Mutating a nanobody against a low-complexity protein from Deltaproteobacteria

The target, a low-complexity protein from Deltaproteobacteria or possibly one domain of it, has the sequence: MAELNKDKFEEMVRNGEITPNVSLNGLDLRESNLRSAFLVGANMSGSKLQNSNLACANLESADLEGADLRGCNLSYTSFRNANLKNANLKKAYFEYTDFRGANLQGTNFEDTSGQKIV

The starting binder, a nanobody of 116 residues, has the sequence: QVQLVESGGGLVQPRGSLRLSCAASGFDIGDYLVSWYRQAPGKEREMVSTIIVATGVTNYSDSVKGRFTISRDNAKNTVYLHMNSLKPEDTAVYYCNANTERGTPWGQGTQVTVSS

A model of the two together, with the target as the first chain:
């Protein structure tokens, strides 16, 4: 897990090789293309995801506590039942982004934009 | 003209209660996040609470959790902050904001003062 890097992980996402509950916590994924990624139950606590494309990604039940999601494209992203406690979503873009059941305690939504947020 | 106007602040005794209102004009709050922020003299603006208006999903900063409740009334295009068990540390100017595609300017806010 800790031996993963951005390029390897993006390749796994592109190839459909990610299984539920993958452990990625603390991983540096800044500016990654993770469009449509299957990340259900992923442990991404403390991950650096600034300016990444997570459009259409499924992050249901993922642990994103303390993750840095600043500037991410979160269009059509599912955070259903995800843990976003203390996550930083400053400047993120939302469109049809689904937060139902998510833990948003302490989550930073400053300067975000978008619409149709559920 | 997209605008949010804060109201309902005032002077209150410790352990008292207030309800702040955030009235929107020029857009429908039902499509957005609406957040309350506060800024005490000499301090940076900090997030207090957020509501996803369509679903009613909410969050709170640790400093206010259990004491403050954010709510909405879509018919009045308004979000409220119900503040209970107020402490001198809650003294600040309170602002609301909804970050639309085109932004919403920060208003003048509403002053809340909790006597010491």
């Amino acid at each position: 897990m800790a031996e993963l890097n951005k390029d390897k992980f993006e390749e796994m996402v592109r190839n459909g090789e990610i299984t539920p509950n993958v452990s990625l916590n603390g991983l540096d994924l800044r500016e990654s293309n993770l469009r449509s990624a299957f990340l259900v139950g992923a442990n991404m606590s403390g991950s650096k995801l600034q300016n990444s494309n997570l459009a259409c990604a499924n992050l249901e039940s993922a642990d994103l506590e303390g993750a840095d999601l600043r500037g991410c494209n979160l269009s059509y992203t599912s955070f259903r039942n995800a843990n976003l406690k203390n996550a930083n979503l400053k400047k993120a873009y939302f469109e049809y982004t689904d937060f139902r059941g998510a833990n948003l305690q302490g989550t930073n939504f400053e300067d975000t934009s978008g619409q149709k947020i559920v | 003209q997209v605008q949010l106007v804060e109201s309902g602040g005032g002077l209150v005794q410790p352990r008292g209660s207030l309800r702040l209102s955030c009235a929107a004009s020029g857009f429908d709050i039902g499509d957005y996040l609406v957040s309350w922020y506060r800024q005490a003299p000499g301090k940076e603006r900090e997030m207090v609470s957020t509501i996803i208006v369509a679903t009613g999903v909410t969050n709170y900063s640790d400093s206010v959790k259990g004491r403050f409740t954010i709510s909405r009334d879509n018919a009045k295009n308004t979000v409220y902050l119900h503040m209970n068990s107020l402490k001198p540390e809650d003294t600040a100017v309170y602002y609301c904001n909804a970050n639309t595609e085109r932004g919403t300017p920060w208003g003048q806010g509403t002053q809340v003062t909790v006597s010491s």

The site lies near the target's C-terminus. It includes Phe94 and Ser113 to Gln115 in strands, and loop residues from Phe99 to Val118. Hydrophobic side chains such as Phe109 and Ile117 sit among polar groups and exposed backbone. Residues are numbered sequentially along each chain, without an antibody numbering scheme.

None of these binders has been made or assayed, so all structures and binding effects are predictions. Each design is compared with the parent sequence, the best one found up to that point.

The first mutation is L33Y. Binder Leu33, in CDR1, rests against target Phe94, Phe109 and Ile117. The L33Y variant is predicted to be a much weaker binder than the parent sequence, and it has no reliably modelled position on the target. Tyrosine probably brings too much bulk, along with a polar hydroxyl, into this hydrophobic patch.

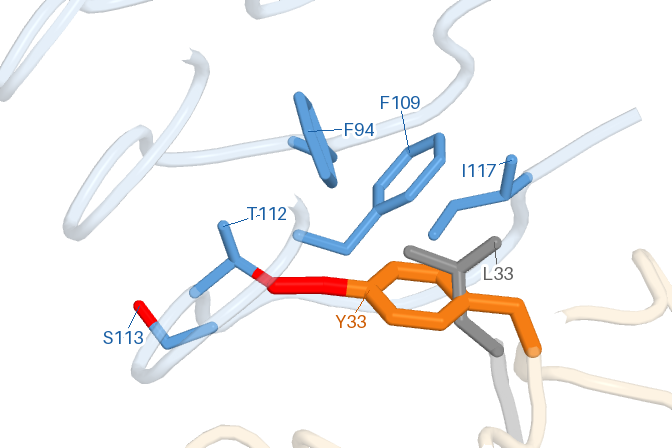
L33Y near target Phe94, Phe109 and Ile117, with the old side chain gray, the new one orange and target residues blue. Here and below, any dashes link polar atoms that lie close in one sampled model; the text counts only contacts that most of the models share.

N99Y changes binder Asn99 in CDR3, which hydrogen-bonds to the backbone of target Phe109 and Thr112 and lies against Asp111 and Thr112. For this variant, binding probably deteriorates. Its placement is uncertain, but a large ring seems a poor substitute for a small amide that reaches the target backbone.

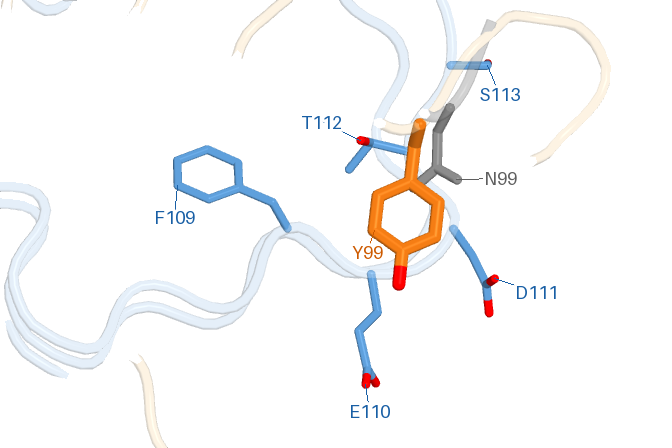
N99Y beside target residues Phe109 to Ser113.

T55S removes a methyl group from binder Thr55 in CDR2, which contacts target Arg100 and Val118. The mutation is likely an improvement in binding. Serine keeps the same neighbors, so the contacts do not explain the gain, though the smaller side chain may fit more easily. T55S enters the parent sequence.

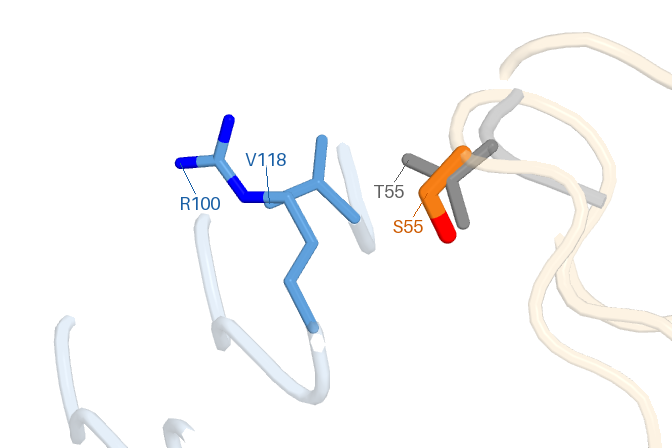
T55S with target Arg100 and Val118.

Y32W enlarges binder Tyr32, a CDR1 residue lying against target Gly114 and Gln115. For Y32W, predicted binding is far lower, and no dependable complex emerges. A single ring can lie close to the strand at a glycine, and the wider indole may not fit the same space.

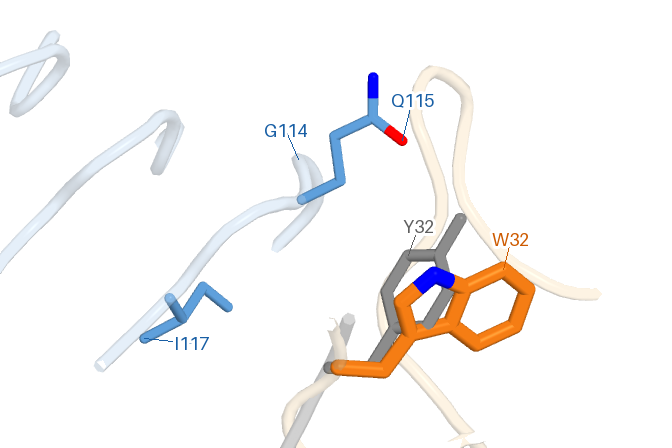
Y32W near target Gly114, Gln115 and Ile117.

D31S/V57W alters two loops. Binder Asp31 in CDR1 forms a salt bridge with target Lys116 and backbone hydrogen bonds with Lys116 and Ile117, while Val57 in CDR2 touches target Leu104. Think of this pair as a large predicted downgrade to binding. The model cannot place the variant with confidence. Serine gives up the charge and tryptophan may crowd the target loop, but their effects cannot be separated.

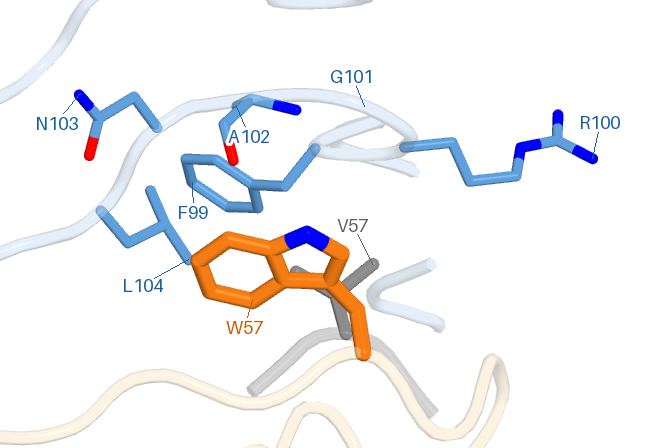
V57W, with the variant laid onto the parent's pose, beside target Phe99 to Leu104.

L33F/T100R puts a ring in place of binder Leu33, on the hydrophobic patch, and lengthens Thr100 in CDR3, which only grazes target Ser113. Set against the parent sequence, its computed binding is inferior. Phe33 keeps leucine's partners, Arg100 merely brushes target Ser113 and Gly114, and binder Asn99 no longer rests against target Thr112. Either substitution may have nudged CDR3 out of place.

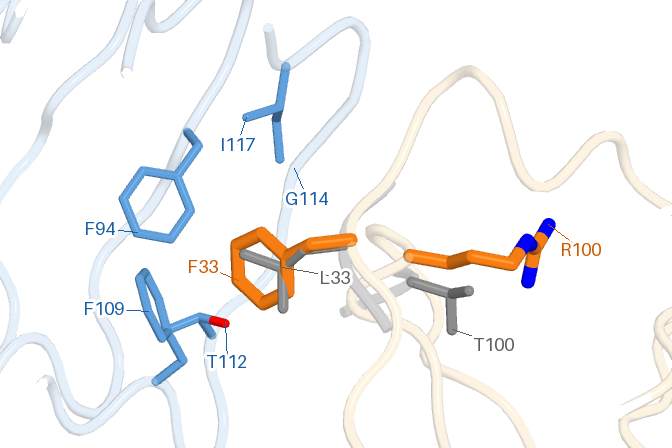
L33F/T100R with target Phe94, Phe109, Thr112, Gly114 and Ile117.

L33W/R102L replaces the same leucine along with binder Arg102, a CDR3 residue with no lasting hold on the target. This variant is expected to be a much weaker binder than the parent sequence, and its binding mode is unresolved. Crowding by tryptophan would agree with the tyrosine result, although R102L may contribute.

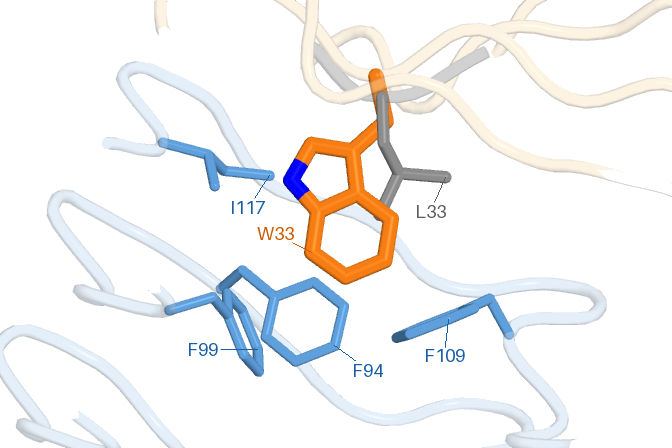
L33W among target Phe94, Phe99, Phe109 and Ile117.

L33D/E101S exchanges binder Leu33 for an acid and shortens Glu101 in CDR3, which lightly touches target Tyr93, Ser113 and Gly114. Binding probably deteriorates sharply, and no trustworthy arrangement is found. Burying a carboxylate among hydrophobic side chains is usually costly, which makes Asp33 the more plausible cause.

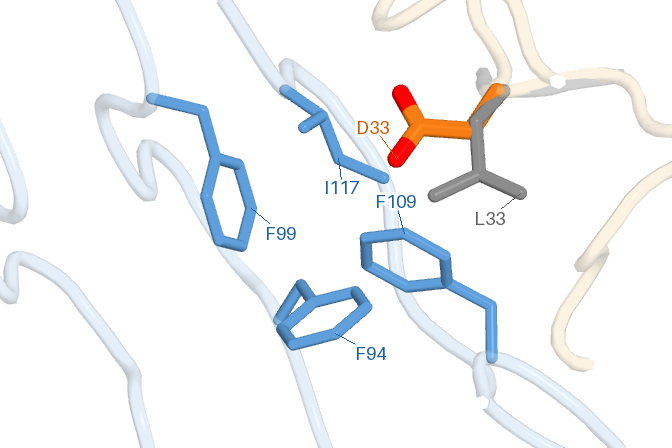
L33D, with the variant laid onto the parent's pose, near target Phe94, Phe99, Phe109 and Ile117.

L33M/S55I changes binder Leu33 again, together with Ser55, the neighbor of target Arg100 and Val118. The pair is likely a major setback for binding, and it yields no reliable complex. Methionine is hydrophobic but longer and more flexible than leucine, while isoleucine adds bulk where trimming helped earlier. Either could be responsible.

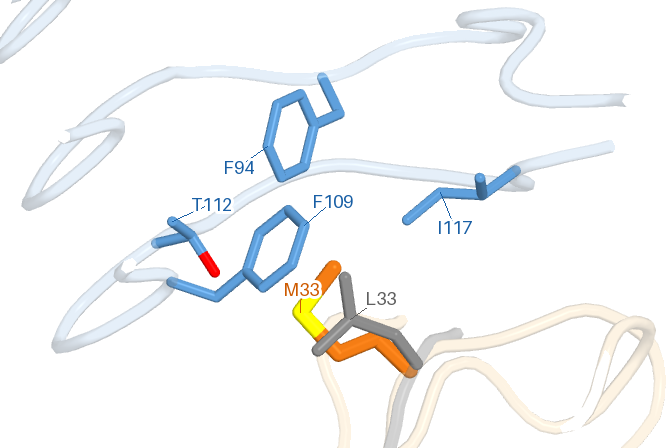
L33M with target Phe94, Phe109, Thr112 and Ile117.

D31V/T100S replaces binder Asp31, the salt-bridge partner of target Lys116, and Thr100, at the fringe of target Ser113. For this design, predicted binding is about steady. Val31 loses the salt bridge and the backbone bond to Ile117, but still lies against Lys116 and bonds to its backbone. Ser100 skims target Thr112 to Gly114. The charge at position 31 thus appears dispensable, unless Ser100 compensates. The parent sequence is retained.

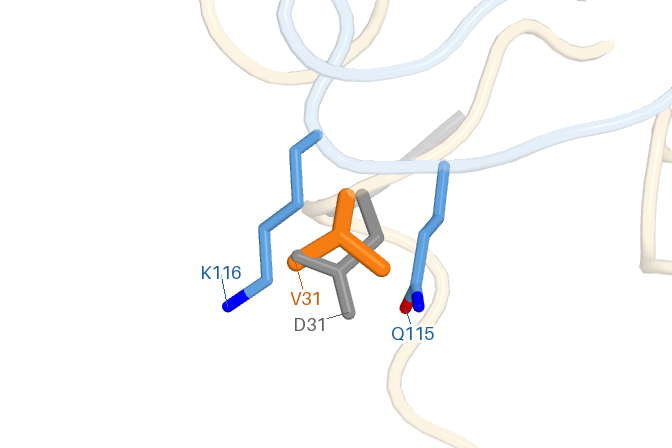
D31V beside target Gln115 and Lys116.

I52T/E101K changes binder Ile52 in CDR2, which nestles against target Phe99, Ile117 and Val118, and reverses the charge of the lightly engaged Glu101. Think of it as a severe downgrade to predicted binding. The variant's position is left uncertain. Threonine would cover the hydrophobic cluster less well, though the lysine may also do harm.

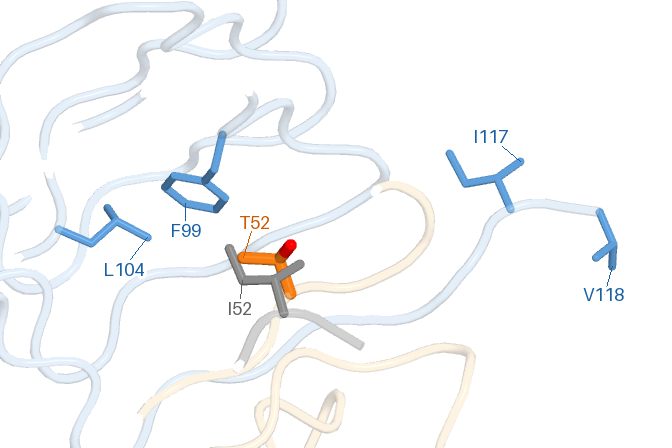
I52T near target Phe99, Leu104, Ile117 and Val118.

V57Y/N59Y introduces two rings into CDR2. Binder Val57 and Asn59 both touch target Leu104, and Asn59 also hydrogen-bonds to its backbone. Compared with the parent sequence, modelled binding is far inferior, with no convincing placement. The tyrosines probably crowd this loop while sacrificing the amide's hydrogen bond.

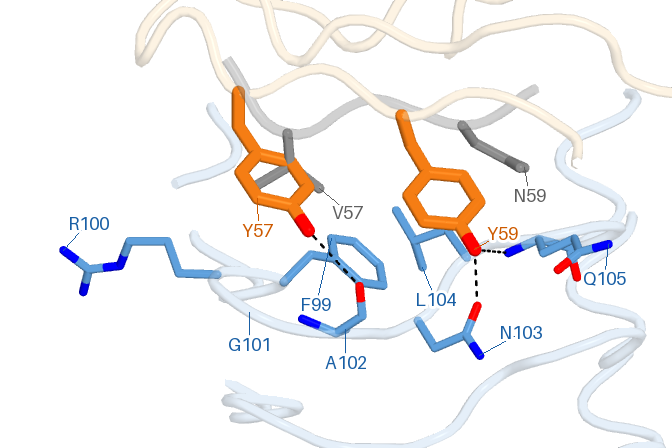
V57Y/N59Y along target residues Phe99 to Gln105.

S55T/E101Q restores threonine at binder position 55, next to target Arg100 and Val118, and neutralizes Glu101, near target Tyr93, Ser113 and Gly114. The variant is predicted to bind much as the parent sequence does. Thr55 keeps the same partners, while Gln101 hydrogen-bonds to Tyr93 and settles against Gly114 and Gln115. These additions may offset the loss of the favored serine. Neither mutation is kept.

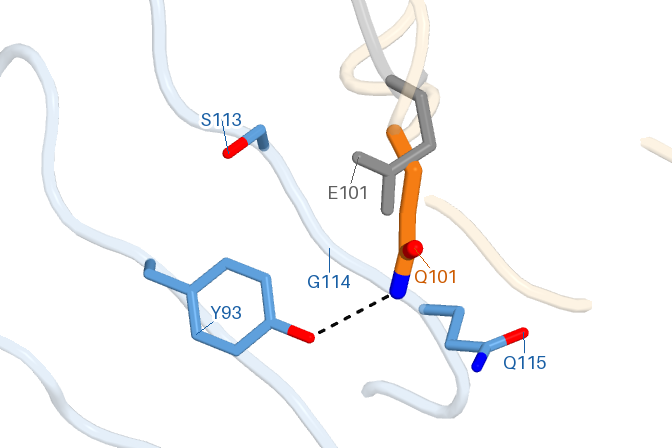
E101Q with target Tyr93, Ser113, Gly114 and Gln115.

G30E/T104N changes binder Gly30 in CDR1 and Thr104 in CDR3, neither of which contacts the target consistently. For this variant, binding probably improves. Glu30 brushes target Ile117, Asn104 brushes target Asp111 and Thr112, and binder Asn99 gains a hydrogen bond to Thr112. The pair may help by settling the edges of the interface, though neither can be credited alone. Both join the parent sequence.

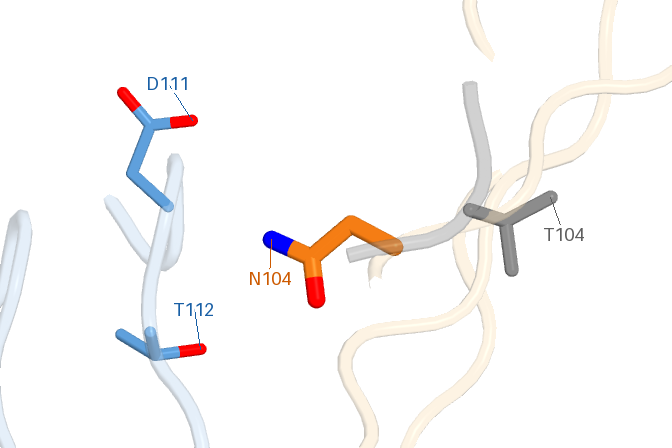
T104N near target Asp111 and Thr112.

D31E/N59V lengthens binder Asp31, which pairs with target Lys116, and removes the Asn59 amide that bonds to the backbone of target Leu104. It is likely a setback for binding. Glu31 preserves the aspartate's interactions, whereas Val59 touches Leu104 and Gln105 without the hydrogen bond. Binder Ser55 gains a bond to the target Val118 backbone, but binder Thr50 and Val57 lose touch with target Phe109 and Leu104, respectively. This suggests that Asn59 helps hold CDR2 in position.

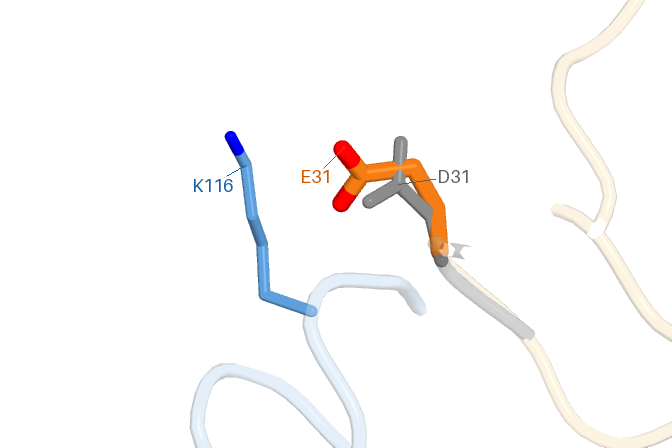
D31E beside target Lys116.

L33I/T50P replaces binder Leu33, against target Phe94, Phe109 and Ile117, and Thr50 of CDR2, which also touches Phe109. For this pair, computed binding is lower. Both new residues keep the old partners, and binder Asn59 adds a contact with target Gln105, so the contacts offer no clear explanation. Proline lacks a backbone NH and may disturb the binder's strand.

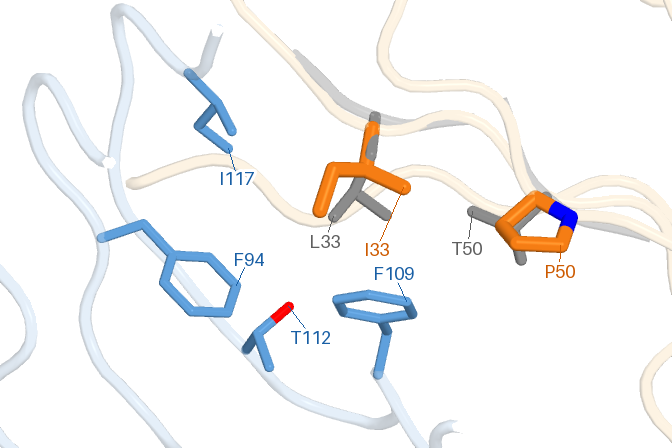
L33I/T50P with target Phe94, Phe109, Thr112 and Ile117.

L33I now appears alone, changing only the branching of the binder side chain on that hydrophobic patch. Think of it as a neutral mutation for predicted binding. Ile33 meets target Phe94, Phe109 and Ile117 just as leucine does, so a branched aliphatic residue of this size seems to suit the space. The result also points to T50P as the liability in the preceding design. Leu33 stays.

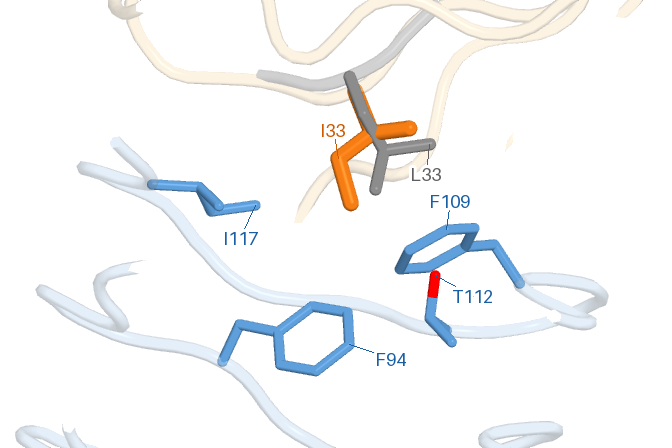
L33I among target Phe94, Phe109, Thr112 and Ile117.

N99T/E101D changes two CDR3 residues. Binder Asn99 hydrogen-bonds to target Thr112 and the backbone of Phe109, and Glu101 by now rests against target Gln115. Set against the parent sequence, the variant's predicted binding is superior. Thr99 gives up the Phe109 bond but keeps one to Thr112 and lies against target Phe94, Thr112 and Ser113, while binder Leu33 loses contact with Phe94. Asp101 still touches Gln115, and both it and binder Thr100 form backbone-to-backbone hydrogen bonds with target Gly114. Together, the compact side chains probably let CDR3 draw close enough to pair with the target strand. Both mutations are kept.

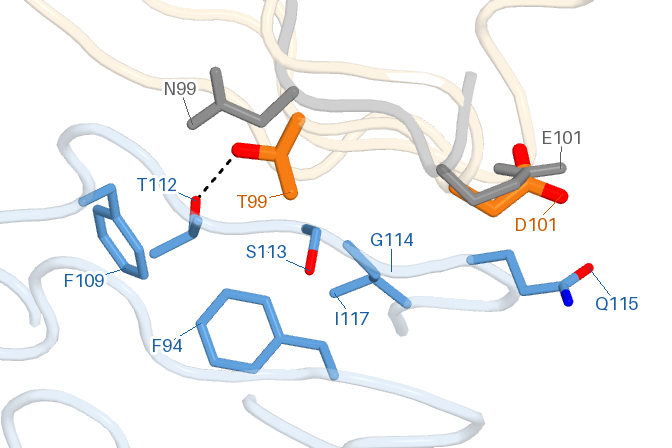
N99T/E101D with target Phe94, Phe109, Thr112 to Gln115, and Ile117.

This design is the best overall. It carries G30E/T55S/N99T/E101D/T104N, has a confidently modelled interface, and is predicted to bind far better than the starting nanobody.

Its sequence is: QVQLVESGGGLVQPRGSLRLSCAASGFDIEDYLVSWYRQAPGKEREMVSTIIVASGVTNYSDSVKGRFTISRDNAKNTVYLHMNSLKPEDTAVYYCNATTDRGNPWGQGTQVTVSS

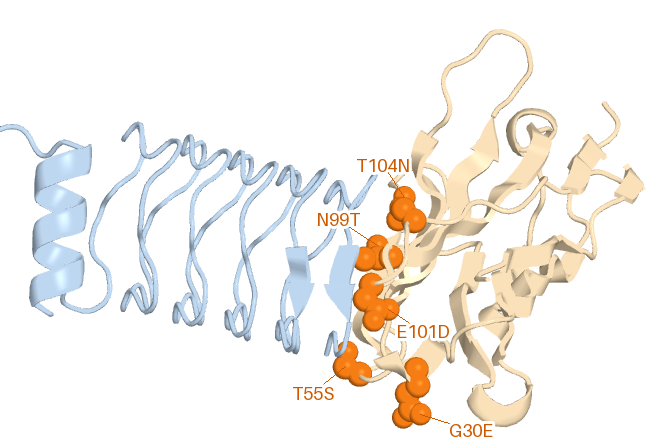
The final complex, with the target pale blue, the binder pale orange and side chains that differ from the start as orange spheres.

For this target, the predictions favor close-fitting aliphatic side chains over its hydrophobic surface. Binder position 33 takes leucine or isoleucine against target Phe109, with Thr50 alongside. Ile52 covers target Phe99, Ile117 and Val118, and Val57 meets target Leu104. Tyrosine is preferred to tryptophan at binder position 32, and serine to threonine at 55.

Around that core, the predictions favor small polar residues and hydrogen bonds to the target backbone. Binder Asp31 pairs with the backbone of target Lys116 and Ile117, although its salt bridge appears optional. Binder Asn59 holds target Leu104, and framework Tyr60 and Asp62 bond to target Gln105. In CDR3, Thr99 engages target Thr112, Thr100 and Asp101 pair with target Gly114, and Asn104 reaches the backbone of target Asp111 and Thr112 in the final model.

The clearest thing to avoid is extra bulk, since every design that introduces a larger aromatic side chain at binder position 32, 33, 57, 59 or 99 is predicted to bind less well. Proline at 50 is also disfavored. On the less direct evidence of paired mutations, so are a charge at 33, a polar residue at 52 and the loss of the amide at 59.